Interviewer: How does a nanobody grip a site made mostly of loops, where aromatic rings and prolines lie among polar and charged side chains? That is the problem posed by this DUF2442 domain-containing protein from Prolixibacteraceae.

The target sequence is: MDTVLSAKNRAKKRKDNSENKVEKKTIKVENARYVDGYKIEIEFNDHSFKTIDFGIFLTNRPHPQYNKYNDTELFKQFKIEDGNLVWGENWDLIFPVIQLYRGNINV

The starting nanobody is: QVQLQESGGGLVQPGGSLRLSCAASGTGVNLILLGWYRQAPGKERELVASINVKGRPYYAESVEGRFTISRDNVKNTLYLQMNSLKPEDTAMYYCRDWNTGSWGQGTQVTVSS

Here is the predicted structure of the unmutated complex.
Amino acid sequence: MDTVLSAKNRAKKRKDNSENKVEKKTIKVENARYVDGYKIEIEFNDHSFKTIDFGIFLTNRPHPQYNKYNDTELFKQFKIEDGNLVWGENWDLIFPVIQLYRGNINV
Amino acid sequence: QVQLQESGGGLVQPGGSLRLSCAASGTGVNLILLGWYRQAPGKERELVASINVKGRPYYAESVEGRFTISRDNVKNTLYLQMNSLKPEDTAMYYCRDWNTGSWGQGTQVTVSS
């Protein structure tokens, strides 16, 4: 939970020793672009990209807290906050960033 | 993997109150959407209340105004305060971590005169 809420939790940075300690770092969402349907192209802070179809998740895992995002006009209103891809001011829909990074949100 | 343990069930008279707890443990616990479900004999398990990472609750219509869900993110514990209990609230109550799909083993609530 705390990891999902705070995009400011970064790997520690040090002078010249940073590379020896930072490797397994906090991956964060850097940018996101609506593509089509329920697909969003996501850029991460390591400059990699993943396109994810959220429609499969919305169909297979309905929940009253986020079912409204089946409406594509609401779905398009996603935001990036604290390195997370979120929907709604209360983050009614959010995924662990590592799941987005690996492309496996239907766990 | 997250493990969930419910407690606080029991026998109570109509109009009474109970407070259920669900303790979450395990490696890398990351609780985003937590919920209480219940299953009465012969019925399907139903969502009673949920609470998201920002603390926004949802309640089934049948319990709204009588039940209050809350969470303690320091203790990784989910709570359900149940007031004004009715015989139709009798069920096994389960905690669920929606993100992993994990269930607790359940705690029995029985409302009977």

Designer: It has to cover the greasy surfaces while leaving polar groups with partners. Every structure and binding effect here is computed, and none is measured. Numbering runs sequentially along each chain, without an antibody scheme.

Interviewer: The opening round is Tyr58Trp, in the nanobody's CDR2. The tyrosine rests against target Pro64 and Gln65. What happens?

Designer: It is predicted to be beneficial and becomes the baseline. Tryptophan keeps both contacts, and its broader ring probably covers them better.

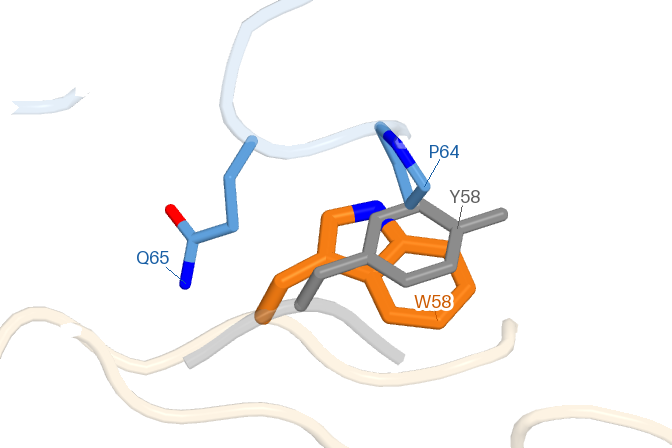
Tyr58Trp beside target Pro64 and Gln65, with the old side chain gray, the new one orange and target residues blue. In every panel, a dashed line is a polar contact in that particular model; the discussion ignores those that don't recur across predictions.

Interviewer: What about Ser50Tyr? The serine hydrogen-bonds to target Gln65.

Designer: That is predicted to weaken binding greatly. No reliable binding mode emerges, perhaps because a ring cannot fit where the small hydroxyl sits.

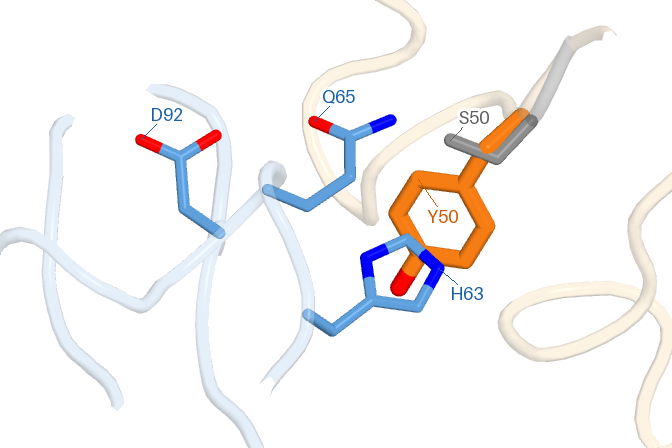
Ser50Tyr laid onto the earlier pose, with target His63, Gln65 and Asp92.

Interviewer: Asn52His replaces a residue that hydrogen-bonds to target Asp92 and the backbone of target Asn90.

Designer: The prediction is strongly deleterious, and the nanobody's placement becomes uncertain. The imidazole may be too bulky here.

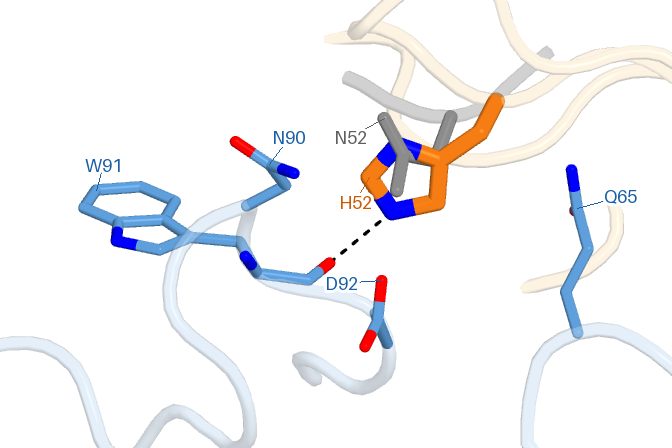
Asn52His with target Gln65, Asn90, Trp91 and Asp92.

Interviewer: In CDR3, Asn99 only grazes target Arg61, Pro96, Gln99 and Val107. How does Asn99Leu fare?

Designer: It is predicted to strengthen binding and joins the baseline. Leucine settles against target Phe57 and Pro96, nonpolar surfaces that likely suit it better than an amide.

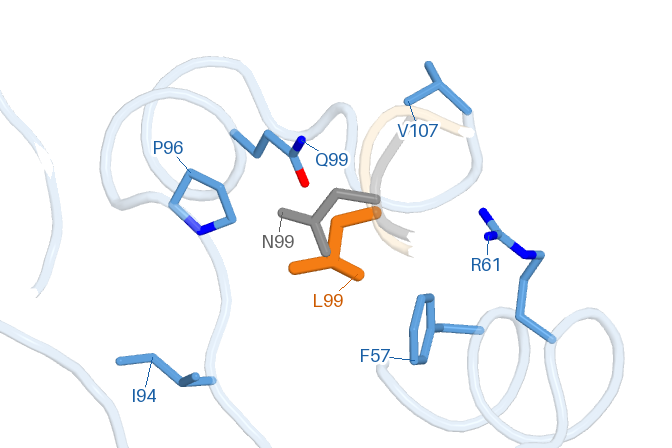
Asn99Leu with target Phe57, Arg61, Pro96 and Gln99.

Interviewer: Next come Ile32Leu, Asn52Ala and Arg56Gly together. Ile32, in CDR1, touches target Pro96, and Asn52 has its hydrogen bonds. Arg56 pairs with target Asp92, touches Asn90, lies near the like-charged Lys68 and bonds to Gln65 through its backbone.

Designer: The set is predicted to be strongly beneficial, and all three carry forward. Leu32 reaches target Ile94 as well as Pro96, Ala52 nestles against target Gln65 and Asn90, and Gly56 keeps the backbone bond. Nanobody Val53 and Lys54 gain backbone hydrogen bonds with target Asn90, and Lys54 forms a salt bridge with target Glu81. Smaller side chains may let CDR2 seat more closely, though no single substitution can take the credit.

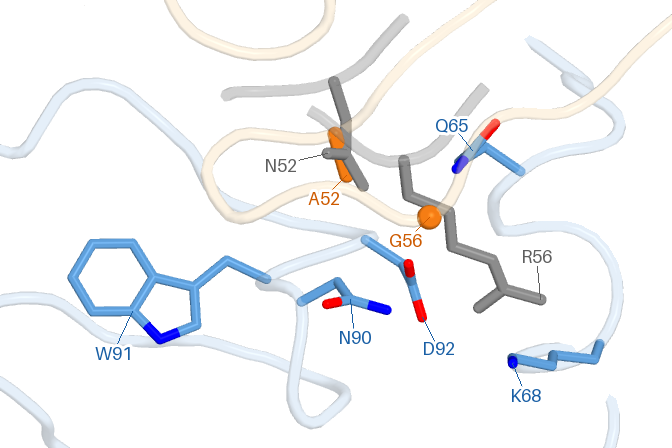
Asn52Ala and Arg56Gly with target Gln65, Lys68, Asn90 and Asp92.

Interviewer: Then Leu32Ile, Lys54Arg and Thr100His. Leu32 and Lys54 have those new contacts, Lys54 also lies along target Asn90 and Trp91, and Thr100 touches target Pro96.

Designer: Together they are predicted to weaken binding, so the baseline stands. Ile32 keeps the same partners, Arg54 adds a salt bridge to target Asp82, and His100 bonds to target Gln99. However, Val53 loses its backbone bond and Ala52 its contact with target Gln65. Poorer seating of CDR2 may outweigh the added polar contacts.

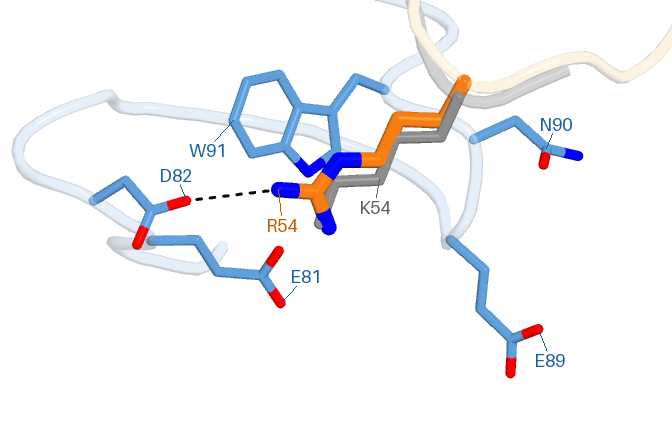
Lys54Arg with target Glu81, Asp82, Asn90 and Trp91.

Interviewer: And Val53Gly alone? Besides its backbone bond, the valine leans on target Trp91.

Designer: Binding is predicted to weaken sharply. Glycine hardly reaches target Asn90 or Trp91, and the backbone bond disappears. Valine probably both covers the indole and steadies the loop.

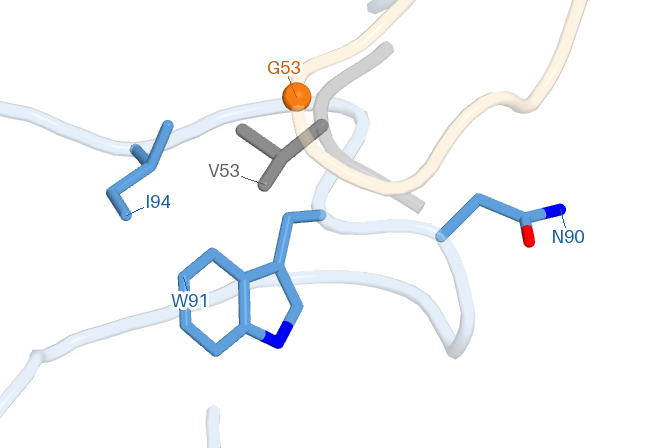
Val53Gly with target Asn90, Trp91 and Ile94.

Interviewer: Another round combines Ala52Met, Gly55His and Trp58Asn. Ala52 sits against target Gln65 and Asn90, Gly55 just brushes them, and Trp58 now covers only target Pro64.

Designer: This is predicted to be highly deleterious, leaving no dependable pose. Crowding at 52 or 55 and the lost ring at 58 are all plausible causes.

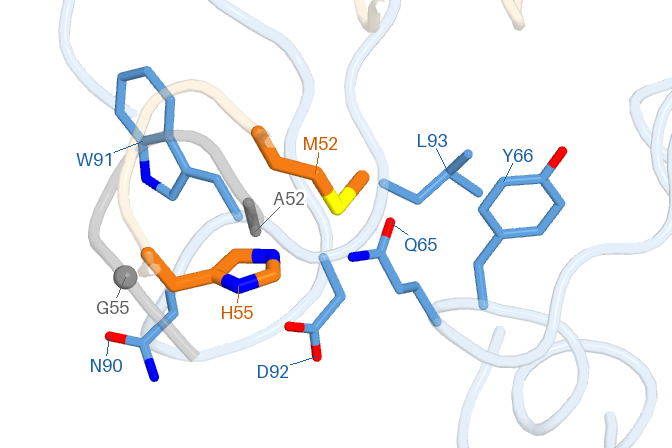
Ala52Met and Gly55His with target Gln65, Asn90, Trp91 and Asp92.

Interviewer: What does Gly55Asn do by itself, at that lightly touching position?

Designer: It is predicted to weaken binding severely, again without a trustworthy pose. The sparse contacts don't explain that. The turn may need glycine's backbone freedom, or lack room for a side chain.

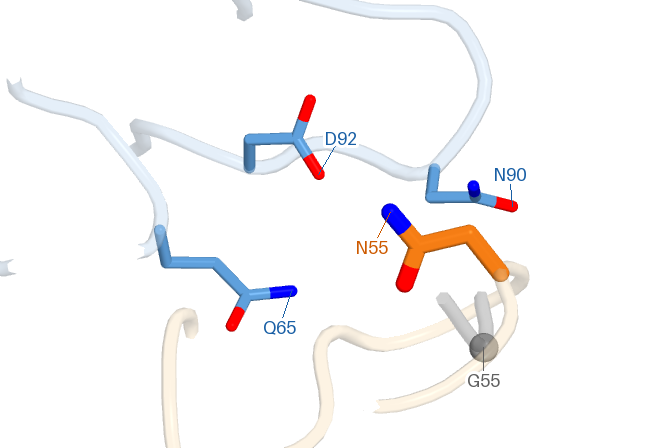
Gly55Asn laid onto the earlier pose, with target Gln65, Asn90 and Asp92.

Interviewer: Nanobody Arg96 lies near another positive charge, target Arg61. What follows from Arg96Ile?

Designer: It is predicted to be neutral and is not kept. Isoleucine removes the like-charge pairing but finds no lasting contact. Nanobody Ser50 gains a backbone bond to target Gln65, while Ala52 slips off that residue. The repulsion may simply cost little.

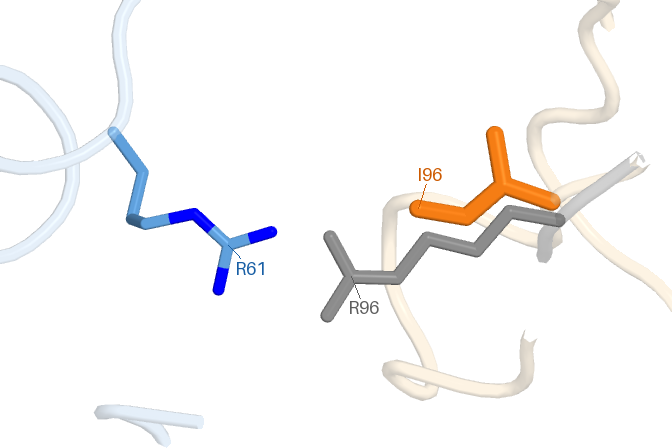
Arg96Ile with target Arg61.

Interviewer: Consider Leu32Pro, Lys54Glu and Trp98Phe. Leu32 covers target Ile94 and Pro96, and Lys54 pairs with target Glu81. Trp98 lies against target Arg61, His63 and Tyr66, hydrogen-bonding to Tyr66 and, through its backbone, to Arg61.

Designer: A large weakening is predicted, and the complex has no convincing arrangement. Glutamate would face a like charge, proline could distort CDR1, and phenylalanine lacks the indole's hydrogen-bond donor. Their effects can't be separated.

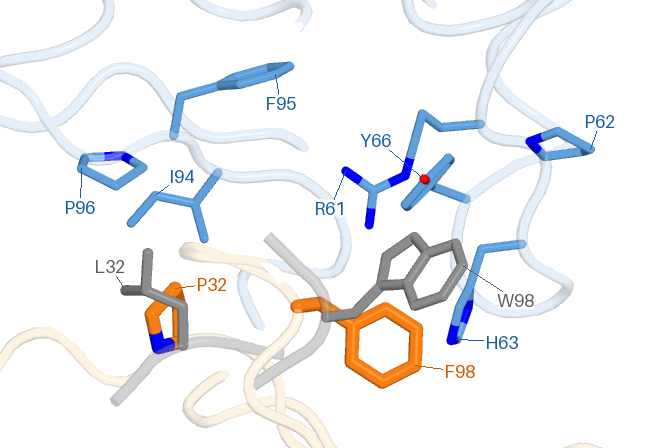
Trp98Phe and Leu32Pro laid onto the earlier pose, with target Arg61, His63, Tyr66, Ile94 and Pro96.

Interviewer: Ser50Arg revisits the serine bonded to target Gln65. What is the result?

Designer: It is predicted to be strongly deleterious, with no secure placement. Arginine can donate hydrogen bonds, as tyrosine can, so size looks like the shared problem.

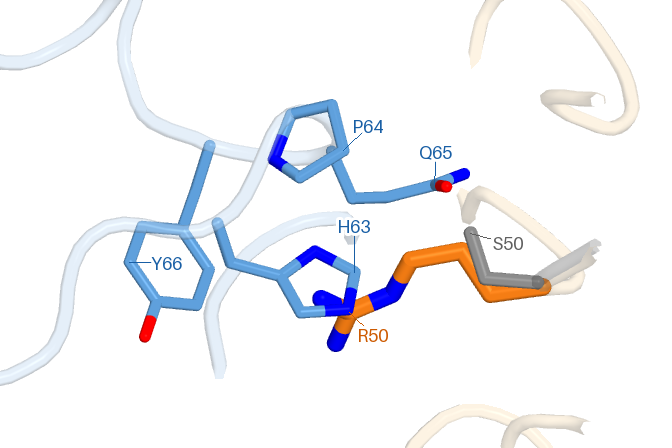
Ser50Arg laid onto the earlier pose, with target His63, Pro64, Gln65 and Tyr66.

Interviewer: And Ser50Leu with Lys54Thr and Leu99Met? The old residues engage target Gln65, Glu81 and Phe57, respectively.

Designer: These are predicted to weaken binding greatly, and the pose is unresolved. Leucine is larger than serine and lacks its hydroxyl, while threonine cannot make the salt bridge. Methionine's part is unknown.

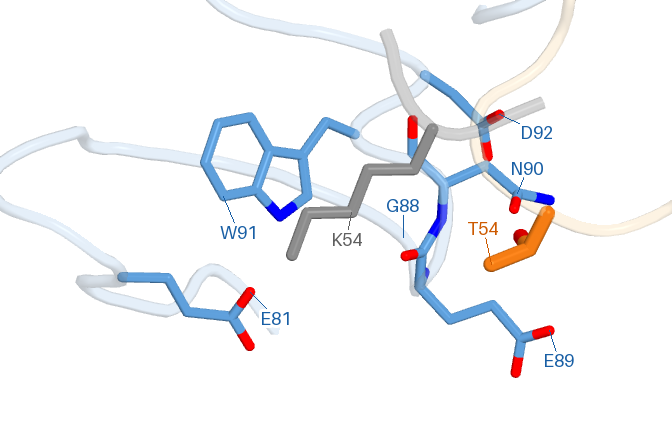
Lys54Thr laid onto the earlier pose, with target Glu81, Asn90 and Trp91.

Interviewer: Now Leu33His, Ala52Val and Thr100Asn. Leu33 sits among target His63, Gln65 and Tyr66, Ala52 against target Gln65 and Asn90, and Thr100 on target Pro96.

Designer: The combination is predicted to be very deleterious and gives no credible complex. More polar residues at 33 and 100 may spoil the packing, or a branched one at 52 may crowd the loop.

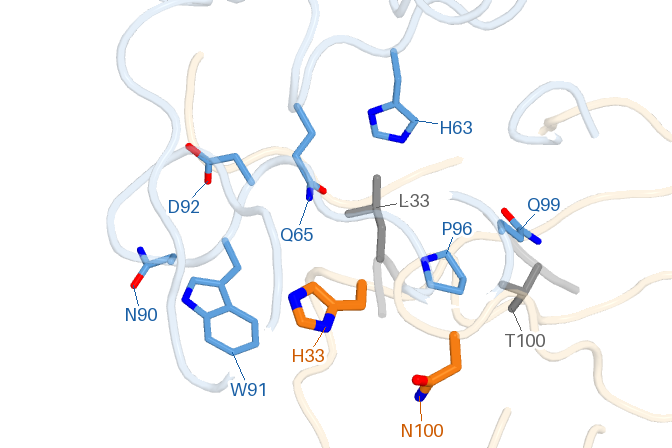
Leu33His and Thr100Asn with target His63, Gln65, Pro96 and Gln99.

Interviewer: How about Val53Phe, Trp58Tyr and Trp98Tyr? Val53 meets target Asn90 and Trp91, Trp58 covers target Pro64, and Trp98 spans target Arg61, His63 and Tyr66.

Designer: They are predicted to be deleterious. The packing partners remain, but Phe53 lacks the backbone bond to target Asn90, and Tyr98 hydrogen-bonds to the backbone of target Pro62 instead of to Tyr66. Either change may contribute, as may undoing the earlier gain at 58.

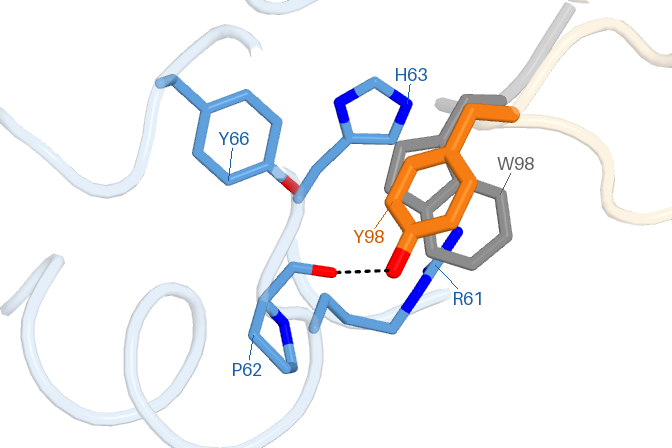
Trp98Tyr with target Arg61, Pro62, His63 and Tyr66.

Interviewer: Take Ala52Asn, Val53Ile and Trp98Tyr. Ala52 and Val53 both meet target Asn90, and Trp98 bonds to target Tyr66.

Designer: Binding is predicted to weaken substantially. Asn52 regains its original hydrogen bonds, but positions 53 and 54 lose their backbone bonds to target Asn90, and Lys54 loses its salt bridge. Tyr98 again bonds to target Pro62 and now leaves Tyr66 altogether. Asparagine may hold CDR2 in its earlier, less favorable seat, though it isn't tested alone.

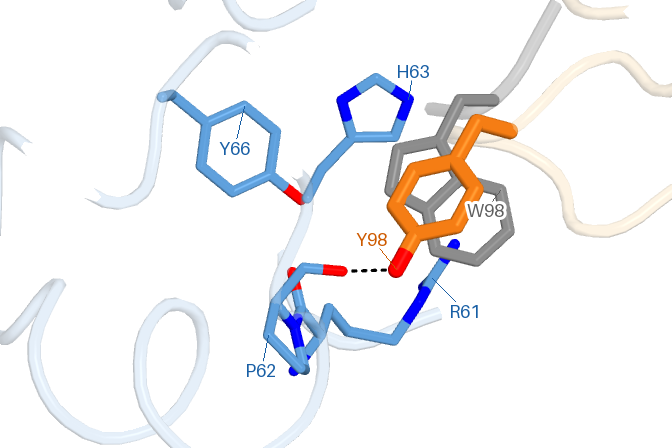
Trp98Tyr with target Arg61, Pro62, His63 and Tyr66.

Interviewer: Which design comes out best overall?

Designer: The baseline carrying Ile32Leu, Asn52Ala, Arg56Gly, Tyr58Trp and Asn99Leu. It is predicted to bind far more strongly than the start, and its interface is modelled with confidence.

Its sequence is: QVQLQESGGGLVQPGGSLRLSCAASGTGVNLLLLGWYRQAPGKERELVASIAVKGGPWYAESVEGRFTISRDNVKNTLYLQMNSLKPEDTAMYYCRDWLTGSWGQGTQVTVSS

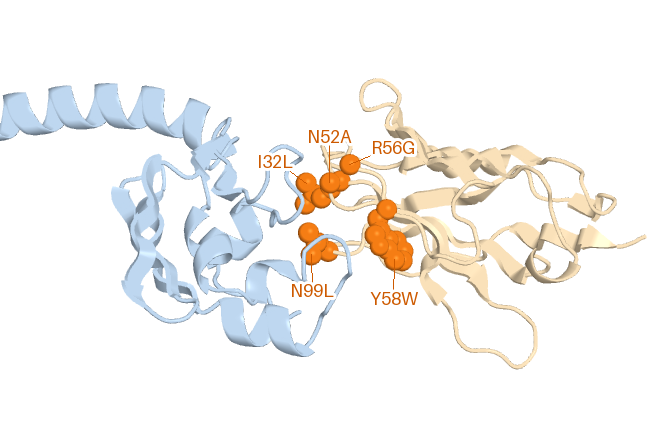
The whole final complex, with the target pale blue, the nanobody pale orange and side chains that differ from the start as orange spheres.

Interviewer: So what does this target want from a binder?

Designer: The predictions favor a compact CDR2 that bonds backbone to backbone with target Asn90. On the nanobody, that means serine at 50 for target Gln65, glycine at 55, and valine at 53 against target Trp91. Alanine at 52, glycine at 56 and a lysine at 54 facing target Glu81 fit too, although that evidence comes from combined substitutions.

Around this loop they favor nonpolar cover: tryptophan at 58 on target Pro64 and leucine at 99 on target Phe57. The best design also has Leu32 on target Ile94 and Pro96, and Leu33 and Trp98 around target His63 and Tyr66, with the indole hydrogen-bonding to the tyrosine.

They argue against bulk at 50 or 52, replacing Gly55, stripping the side chain from 53, and adding polar contacts at the expense of CDR2's backbone bonds.